# Nanobody variants against the UPF0102 protein Rsph17029_0461

The target, Rsph17029_0461 from Cereibacter sphaeroides: MSGEVSYYAGQTAEEAVARIYDRSGRPVAARRWRGVSGEIDLIAREGAEVIFIEVKKSKSHAAAAARLSRRQMDRIYGAASEFLAGEPRGQLTASRFDVALVDALGRVEIIENAFAA

The starting nanobody: EVQLLESGGGEVQPGGSLRLSCAASGFTFSDYSMSWYRQAPGKQREWVSVIFRDGSILYAESVKGRFTISRDNAKNTLYLQMSSLRAEDTAVYYCAKGRPDGGTGSFYGVDYWGQGTLVTVKP

Predicted starting complex, target first:
């Protein structure tokens, strides 16, 4: 039990968040998308808008939020720009950055537009 | 029908204080996370603070230590006490209701927005 639980913990949080976006009409287009600048946990779409999603898990939603840093946000911005370069409208593609906070019980709270460019 | 009605905006001098209110109706207020967002001229709407259903609170780094979010579930009202205001806090401030999970689990995203209340901090 113990070793297998630790193996799946981070993947379980991302899967839970992905299911929420999928079920709410915001289908997930990519998971763990890796650019030169960094990695994006999830990418979803809502119509023409691209949603870049950072997933943070801890014992509480507040503790999960404390794990987000400006340095990490900068890497996410760089990776998002790299992703958008491959889109038909390029950098003109409407996009936003959401944070999904997962607590110890697997409860998800989503902050839309959590960081602005 | 859900309604979110912000009030309390106005002009203040730098270093001043304002208290914003958001009167909510049309839903069971205590069941939802509630947020403040703001939009400065020419910028995207940005998150300011959230108070979750369990009472836990988060602030954007730019307002931490200066703004206090609170809720009164008996009055169905969300508040934002703003102090040490700066010119960069000038924006339209929006109350936002969290989106319900369609199945089991937690609430997610923004479901409804208010019309906003203007806060102007004079240079």

The site centred on the target's strand from R107 to I111 and the loop after it, flanked by helical patches around I20 and H61. The nanobody's framework residues Y37 and W47 held the target's I111 to A114, CDR2 lay against the H61 patch, and CDR3 reached along the strand toward I20. Two binder arginines, R53 and R99, sat near like charges, the target's R107 and R26 respectively.

All structures and binding outcomes here were computed, not measured. Numbering runs sequentially along each chain rather than by an antibody scheme. Every swap was made in the binder, on the best design so far, called the parent.

1. Swapping F to M at position 52, L to W at position 58 and S to T at position 106 was predicted to impair binding severely. In the parent, F52 rested against the target's H61 and E109, and L58 against its A62 and A65. The variant could not be placed reliably. Tryptophan may have been too bulky for that helix face, though losing the ring at 52 could also have mattered.

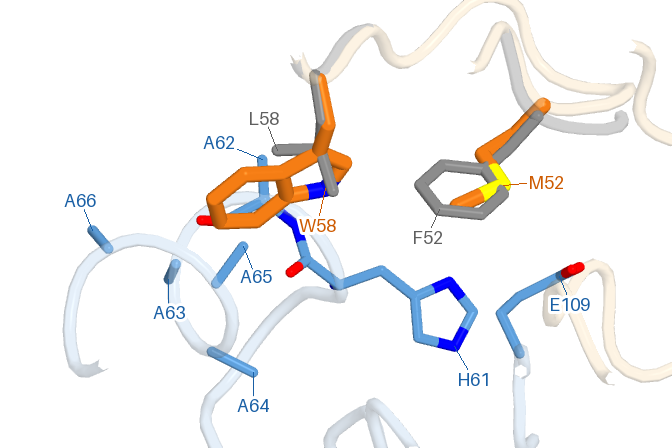
The swaps L to W at 58 and F to M at 52 on the parent's pose near target H61, A62 and A65, with old side chains gray, new ones orange and target residues blue. In every panel, a dashed line is a polar contact in that particular model; the description keeps to bonds found in a majority of the models.

2. L to H at position 58 with G to E at position 109 gave a much poorer predicted binder. The parent's G109 made a backbone hydrogen bond with target I110, and the variant had no dependable pose. Glutamate may have crowded that close approach, while histidine brought a polar ring to a position facing two target alanines.

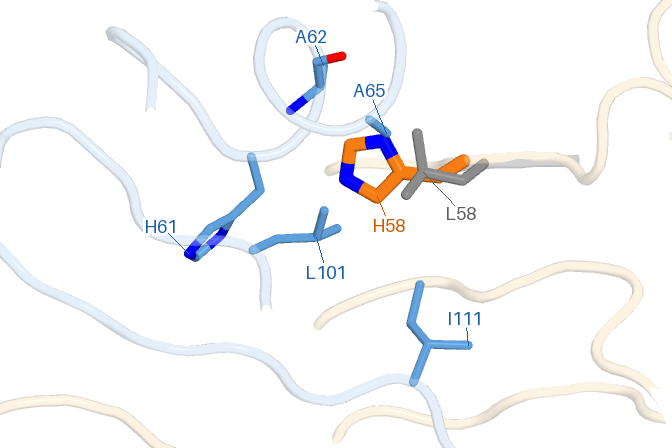
L to H at 58, beside target H61, A62 and A65.

3. Predicted affinity fell sharply with S to K at position 33 and F to W at position 107. The parent's S33 only grazed target E109, and its F107 lightly touched target V108 to I110. Lysine might have paired with that glutamate, but no convincing complex emerged. Perhaps there was too little room for larger residues.

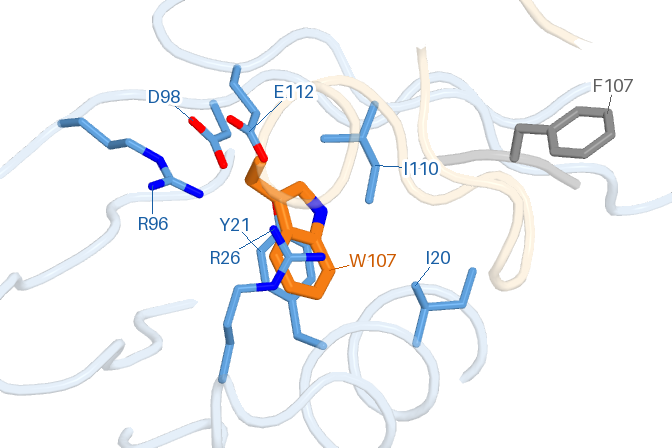
F to W at 107, laid onto the parent's pose among target I20, Y21, R26 and I110.

4. D to E at position 101 and S to E at position 106 decreased predicted affinity. In the parent, D101 had no consistent partner and S106 merely brushed target R107 and V108. The variant's placement was uncertain, and those sparse contacts did not explain the loss.

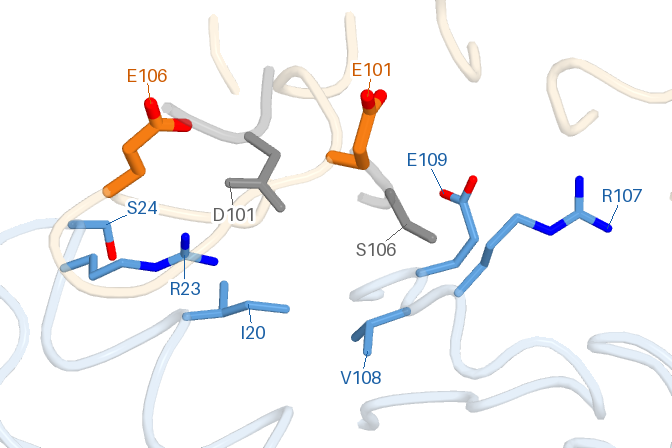
D to E at 101 and S to E at 106 on the parent's pose, near target R23, R107 and V108.

5. With T to M at position 104 and F to K at position 107, the design was a far poorer predicted binder. The parent's T104 made no lasting contact, while its F107 skimmed the target strand. No reliable pose remained. A flexible cation may have been a poor substitute for an aromatic ring, but the swaps were not tested separately.

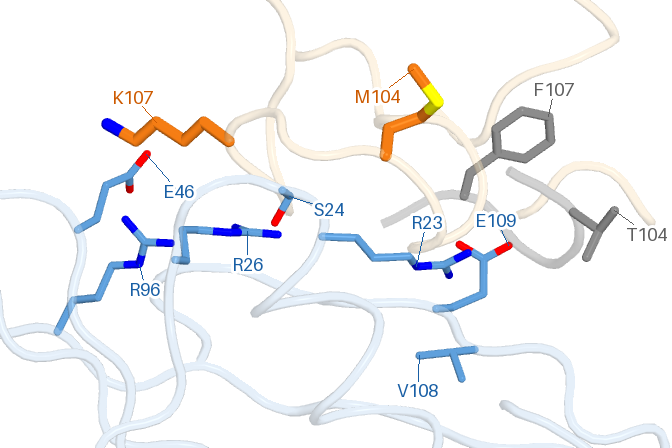
F to K at 107 and T to M at 104, overlaid on the parent's pose with target R23, R26 and E109.

6. R to V at position 99, T to E at position 104 and G to Q at position 109 were together predicted to impair binding greatly. Valine removed the positive charge near target R26, which should have eased repulsion, yet the complex was poorly defined. As in design 2, a side chain replacing the binder's G109 may have disturbed backbone pairing with target I110.

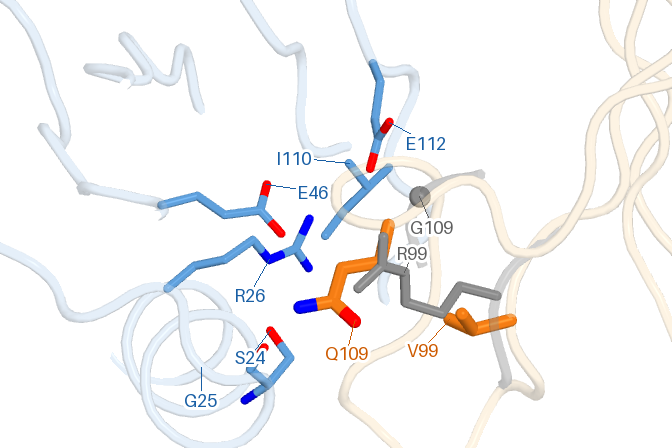
G to Q at 109 and R to V at 99 on the parent's pose, beside target R26, I110 and E112.

7. F to Q at position 52 and S to V at position 106 caused a large decrease in predicted affinity. There was no trustworthy pose to inspect. Glutamine lacks the flat hydrophobic face that the parent's F52 presented to target H61, a plausible cost, and branched valine may also have restricted the CDR3 backbone.

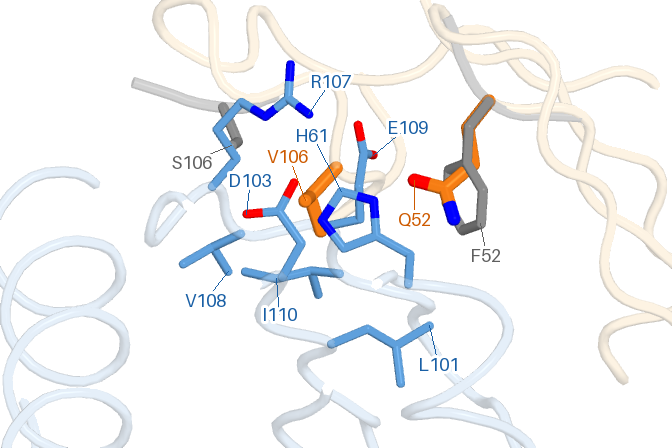
S to V at 106 and F to Q at 52 on the parent's pose, with target H61, V108 and E109.

8. T to G at position 104 and Y to L at position 108 left predicted affinity about unchanged. The parent's Y108 lay against target I20, R26 and I110, whereas leucine kept only I110 in a shifted pose. The tyrosine therefore seemed replaceable in this setting. The starting design remained the parent.

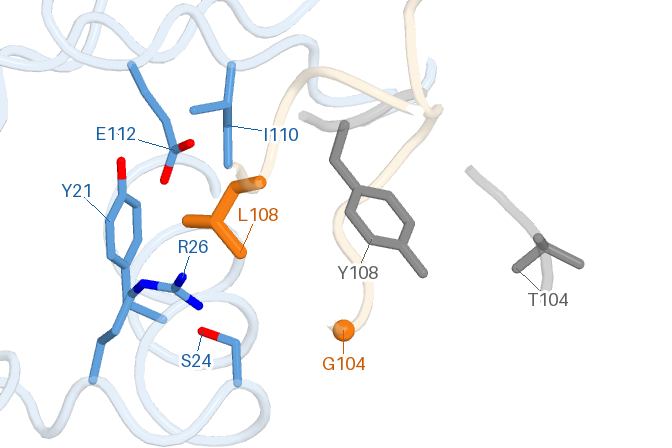
Y to L at 108 and T to G at 104 near target R26 and I110, with the parent laid onto the new pose.

9. L to A at position 58, R to G at position 99 and S to G at position 106 were predicted to improve binding greatly. The binder's A58 gave up leucine's packing and just touched target A65. Its G99 carried no charge toward target R26, and its G106 brushed target S24 instead of the strand. Less repulsion, less crowding or a freer loop could each have contributed. All three swaps were carried forward.

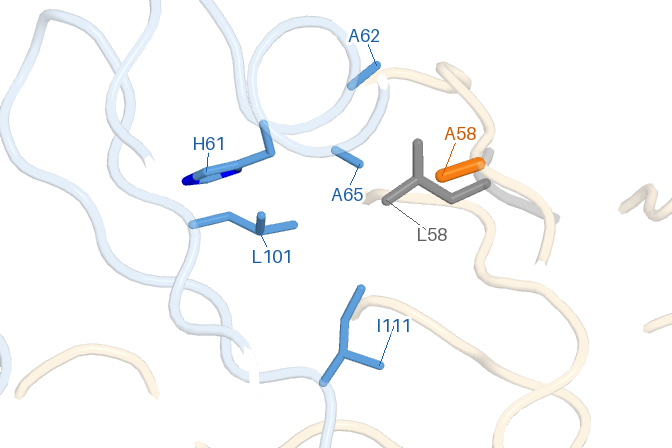
L to A at 58, facing target A62 and A65.

10. I to T at position 57 with Y to L at position 108 made a better predicted binder. Either residue at 57 only grazed target A62. In this parent, Y108 had only glancing contact with target R26 and E112, whereas leucine settled against target I20 and I110. That hydrophobic fit may have outweighed new like-charge approaches, binder R53 to target R107 and binder D101 to target E109. Since leucine brought no net gain in design 8, its context or the threonine probably mattered. This became the parent.

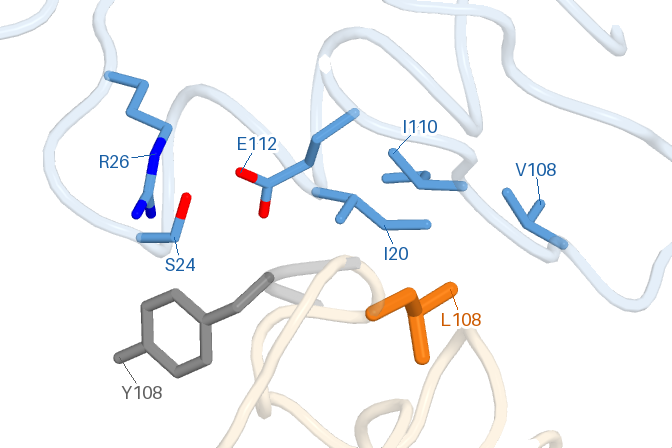
Y to L at 108, among target I20, R26 and I110.

11. P to L at position 100 and G to S at position 106 increased predicted affinity. Neither residue at 100 held a target contact. The restored S106 nestled against target V108 and hydrogen-bonded to its backbone. The binder's F107 gained backbone hydrogen bonds with target V108 and I110, plus packing against E109, and the binder's D101 no longer sat near that glutamate. Binder L108 lost its packing with target I110, and binder V110 its backbone bond to target E112. The swaps may have reshaped CDR3 to pair with the strand, and both were kept.

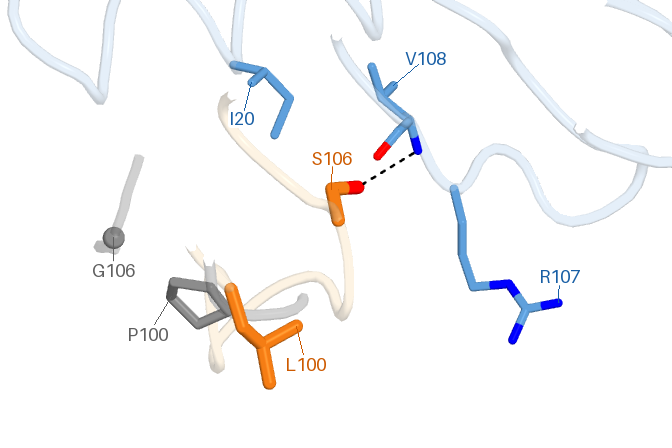
G to S at 106 and P to L at 100 with target I20, R107 and V108, the parent laid onto the new pose.

12. F to Y at position 52 and G to A at position 109 lowered predicted affinity steeply. The parent's F52 was nested among target H61, A62, L101 and E109, while its G109 lightly touched target I110 and E112. Adding just a hydroxyl and a methyl left no credible pose, suggesting that at least one position had tight limits on space or backbone shape.

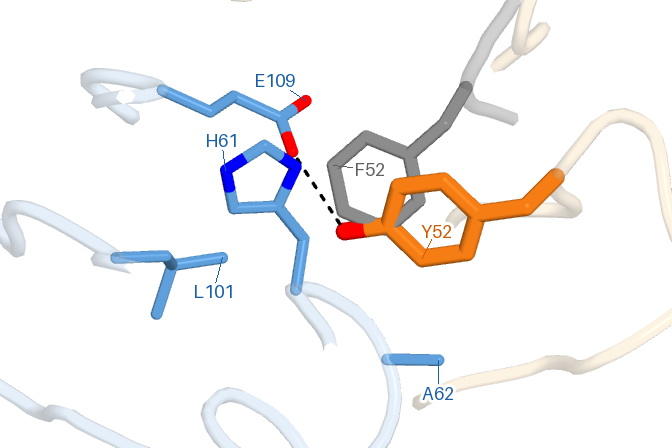
F to Y at 52, among target H61, A62, L101 and E109.

13. T to E at position 104, S to F at position 106 and V to R at position 110 yielded a poorer predicted binder. The binder's E104 lost threonine's packing against target I20, and its R110 found no steady partner. In a shifted pose, its F106 contacted target V5, I20, V108 and I110, while its F107 gave up the strand hydrogen bonds for target I20, Y21 and R26. The added packing apparently did not repay the lost backbone pairing.

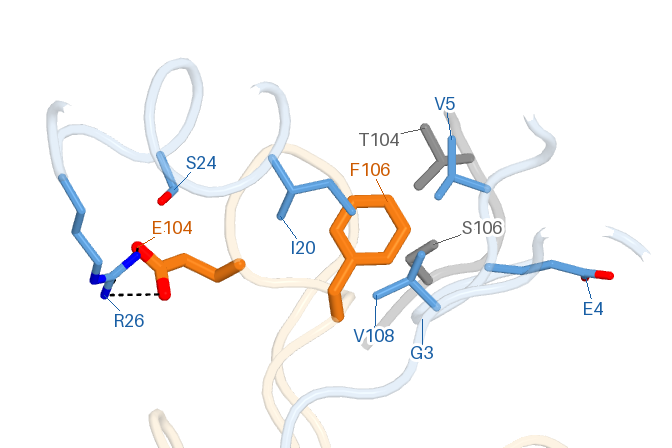
S to F at 106 and T to E at 104, near target V5, I20, S24 and V108.

14. S to N at position 33, D to N at position 101 and L to F at position 108 were predicted to impair binding heavily. The binder's N33 preserved a hydrogen bond to target E109, but its neutral N101 lost the parent's salt bridge with target R23. Its F108 kept neither leucine's packing against target I20 nor the backbone bond to target R26. Binder S106 also let go of target V108, and binder Y37 stopped packing against target E112, suggesting a disturbance that spread.

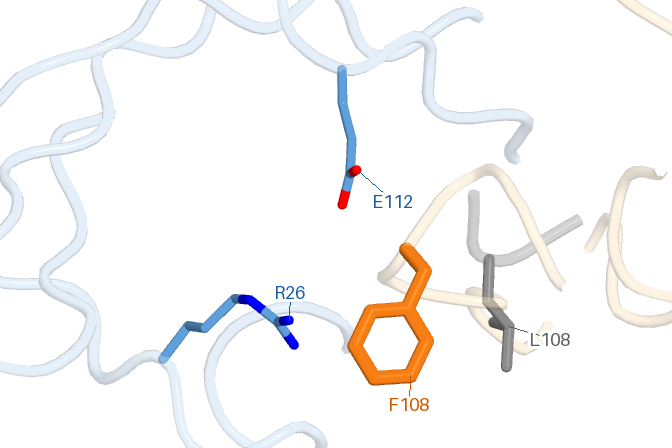
L to F at 108 beside target R26 and E112, with the parent laid onto the new pose.

15. Predicted affinity decreased with T to I at position 57 and S to E at position 106. Binder position 57 still just brushed target A62. The binder's E106 formed a salt bridge with target R23 but surrendered serine's hydrogen bond and packing with target V108, and binder L108 lost its backbone bond to target R26. An exposed ion pair may have been worth less than that close fit.

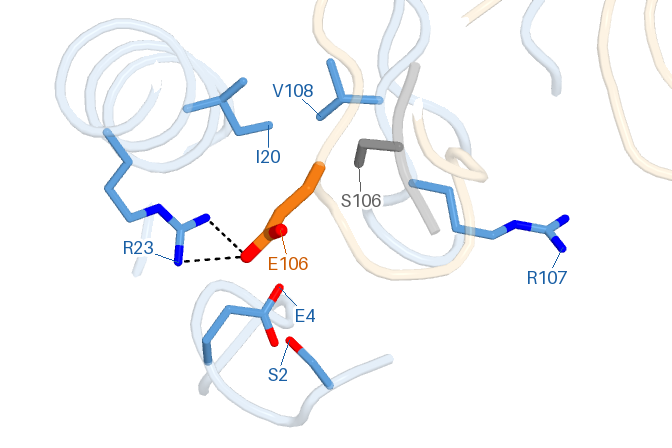
S to E at 106, with target R23, R107 and V108.

16. F to K at position 52 and G to Y at position 105 produced a much poorer predicted binder. Its position on the target was unresolved. Lysine could in principle have paired with target E109, but it removed the ring that contacted target H61, A62 and L101. Tyrosine may also have strained the loop where the parent's G105 skimmed target R107.

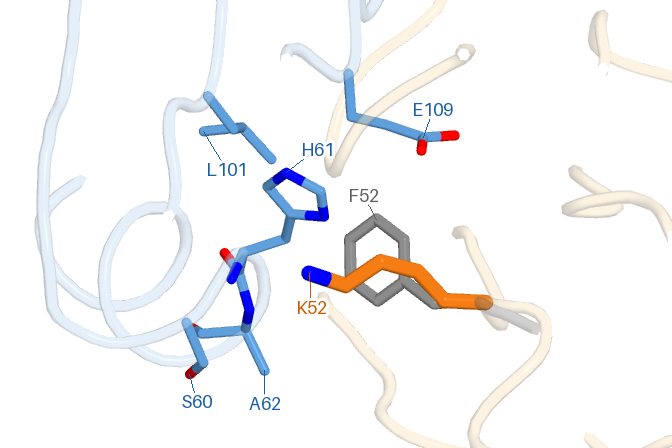
F to K at 52 on the parent's pose, among target H61, L101 and E109.

17. Swapping T to W at position 104 and G to Y at position 109 sharply decreased predicted affinity. The parent's T104 leaned on target I20, and its G109 lay near target I110 and E112. No well-defined complex formed, possibly because CDR3 could not accommodate two large rings and still follow the strand.

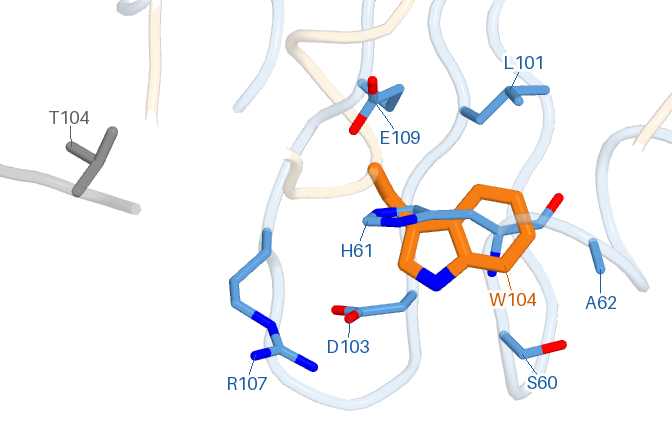
T to W at 104, overlaid on the parent's pose with target H61, R107 and E109.

18. R to A at position 53, D to Y at position 101 and L to N at position 108 made a far poorer predicted binder. Alanine removed the like charge near target R107. However, the binder's Y101 traded the salt bridge with target R23 for packing against target H61, R107 and E109, and its polar N108 scarcely reached target I20 and I110. Binder Y37 also lost its packing against target E112. These losses presumably outweighed any relief of repulsion.

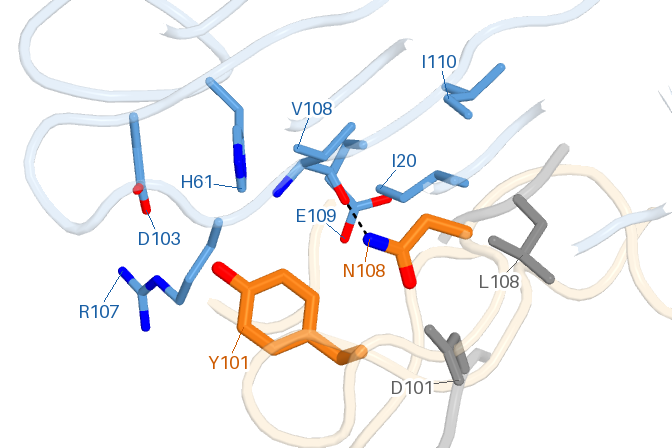
L to N at 108 and D to Y at 101, with target I20, H61, R107 and E109.

Design 11 was the best overall, a far better predicted binder than the start, with a confidently modelled interface. It differed from the start in carrying T57, A58, G99, L100 and L108.

Its sequence: EVQLLESGGGEVQPGGSLRLSCAASGFTFSDYSMSWYRQAPGKQREWVSVIFRDGSTAYAESVKGRFTISRDNAKNTLYLQMSSLRAEDTAVYYCAKGGLDGGTGSFLGVDYWGQGTLVTVKP

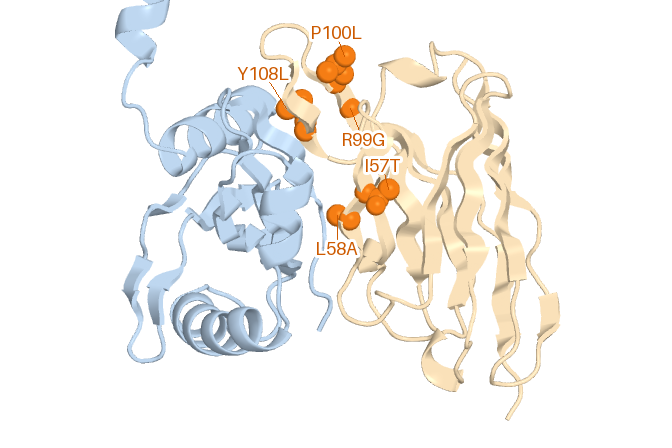
The whole final complex, with the target pale blue, the binder pale orange and side chains that differ from the start as orange spheres.

The predictions favored a binder that paired CDR3 with the target strand, through the backbone of binder F107 and a small hydroxyl side chain at 106. Around that pairing, they favored an aliphatic L108 and a modest T104 against target I20, and an acidic D101 opposite target R23. The binder's F52 supplied a plain aromatic ring against the target's H61 patch, and its S33 hydrogen-bonded to target E109. Framework residues Y37, Q44, E46 and W47 completed the interface, mostly along the target's I111 to A116, but were never varied.

Because swaps always came in groups, preferences at single positions remain inferences. The predictions leaned toward a small residue at binder position 58 and no positive charge at 99, near target R26. They consistently disfavored designs that replaced the binder's F52, F107 or G109, and they did not reward new packing or a new salt bridge that came at the cost of hydrogen bonds to the target strand.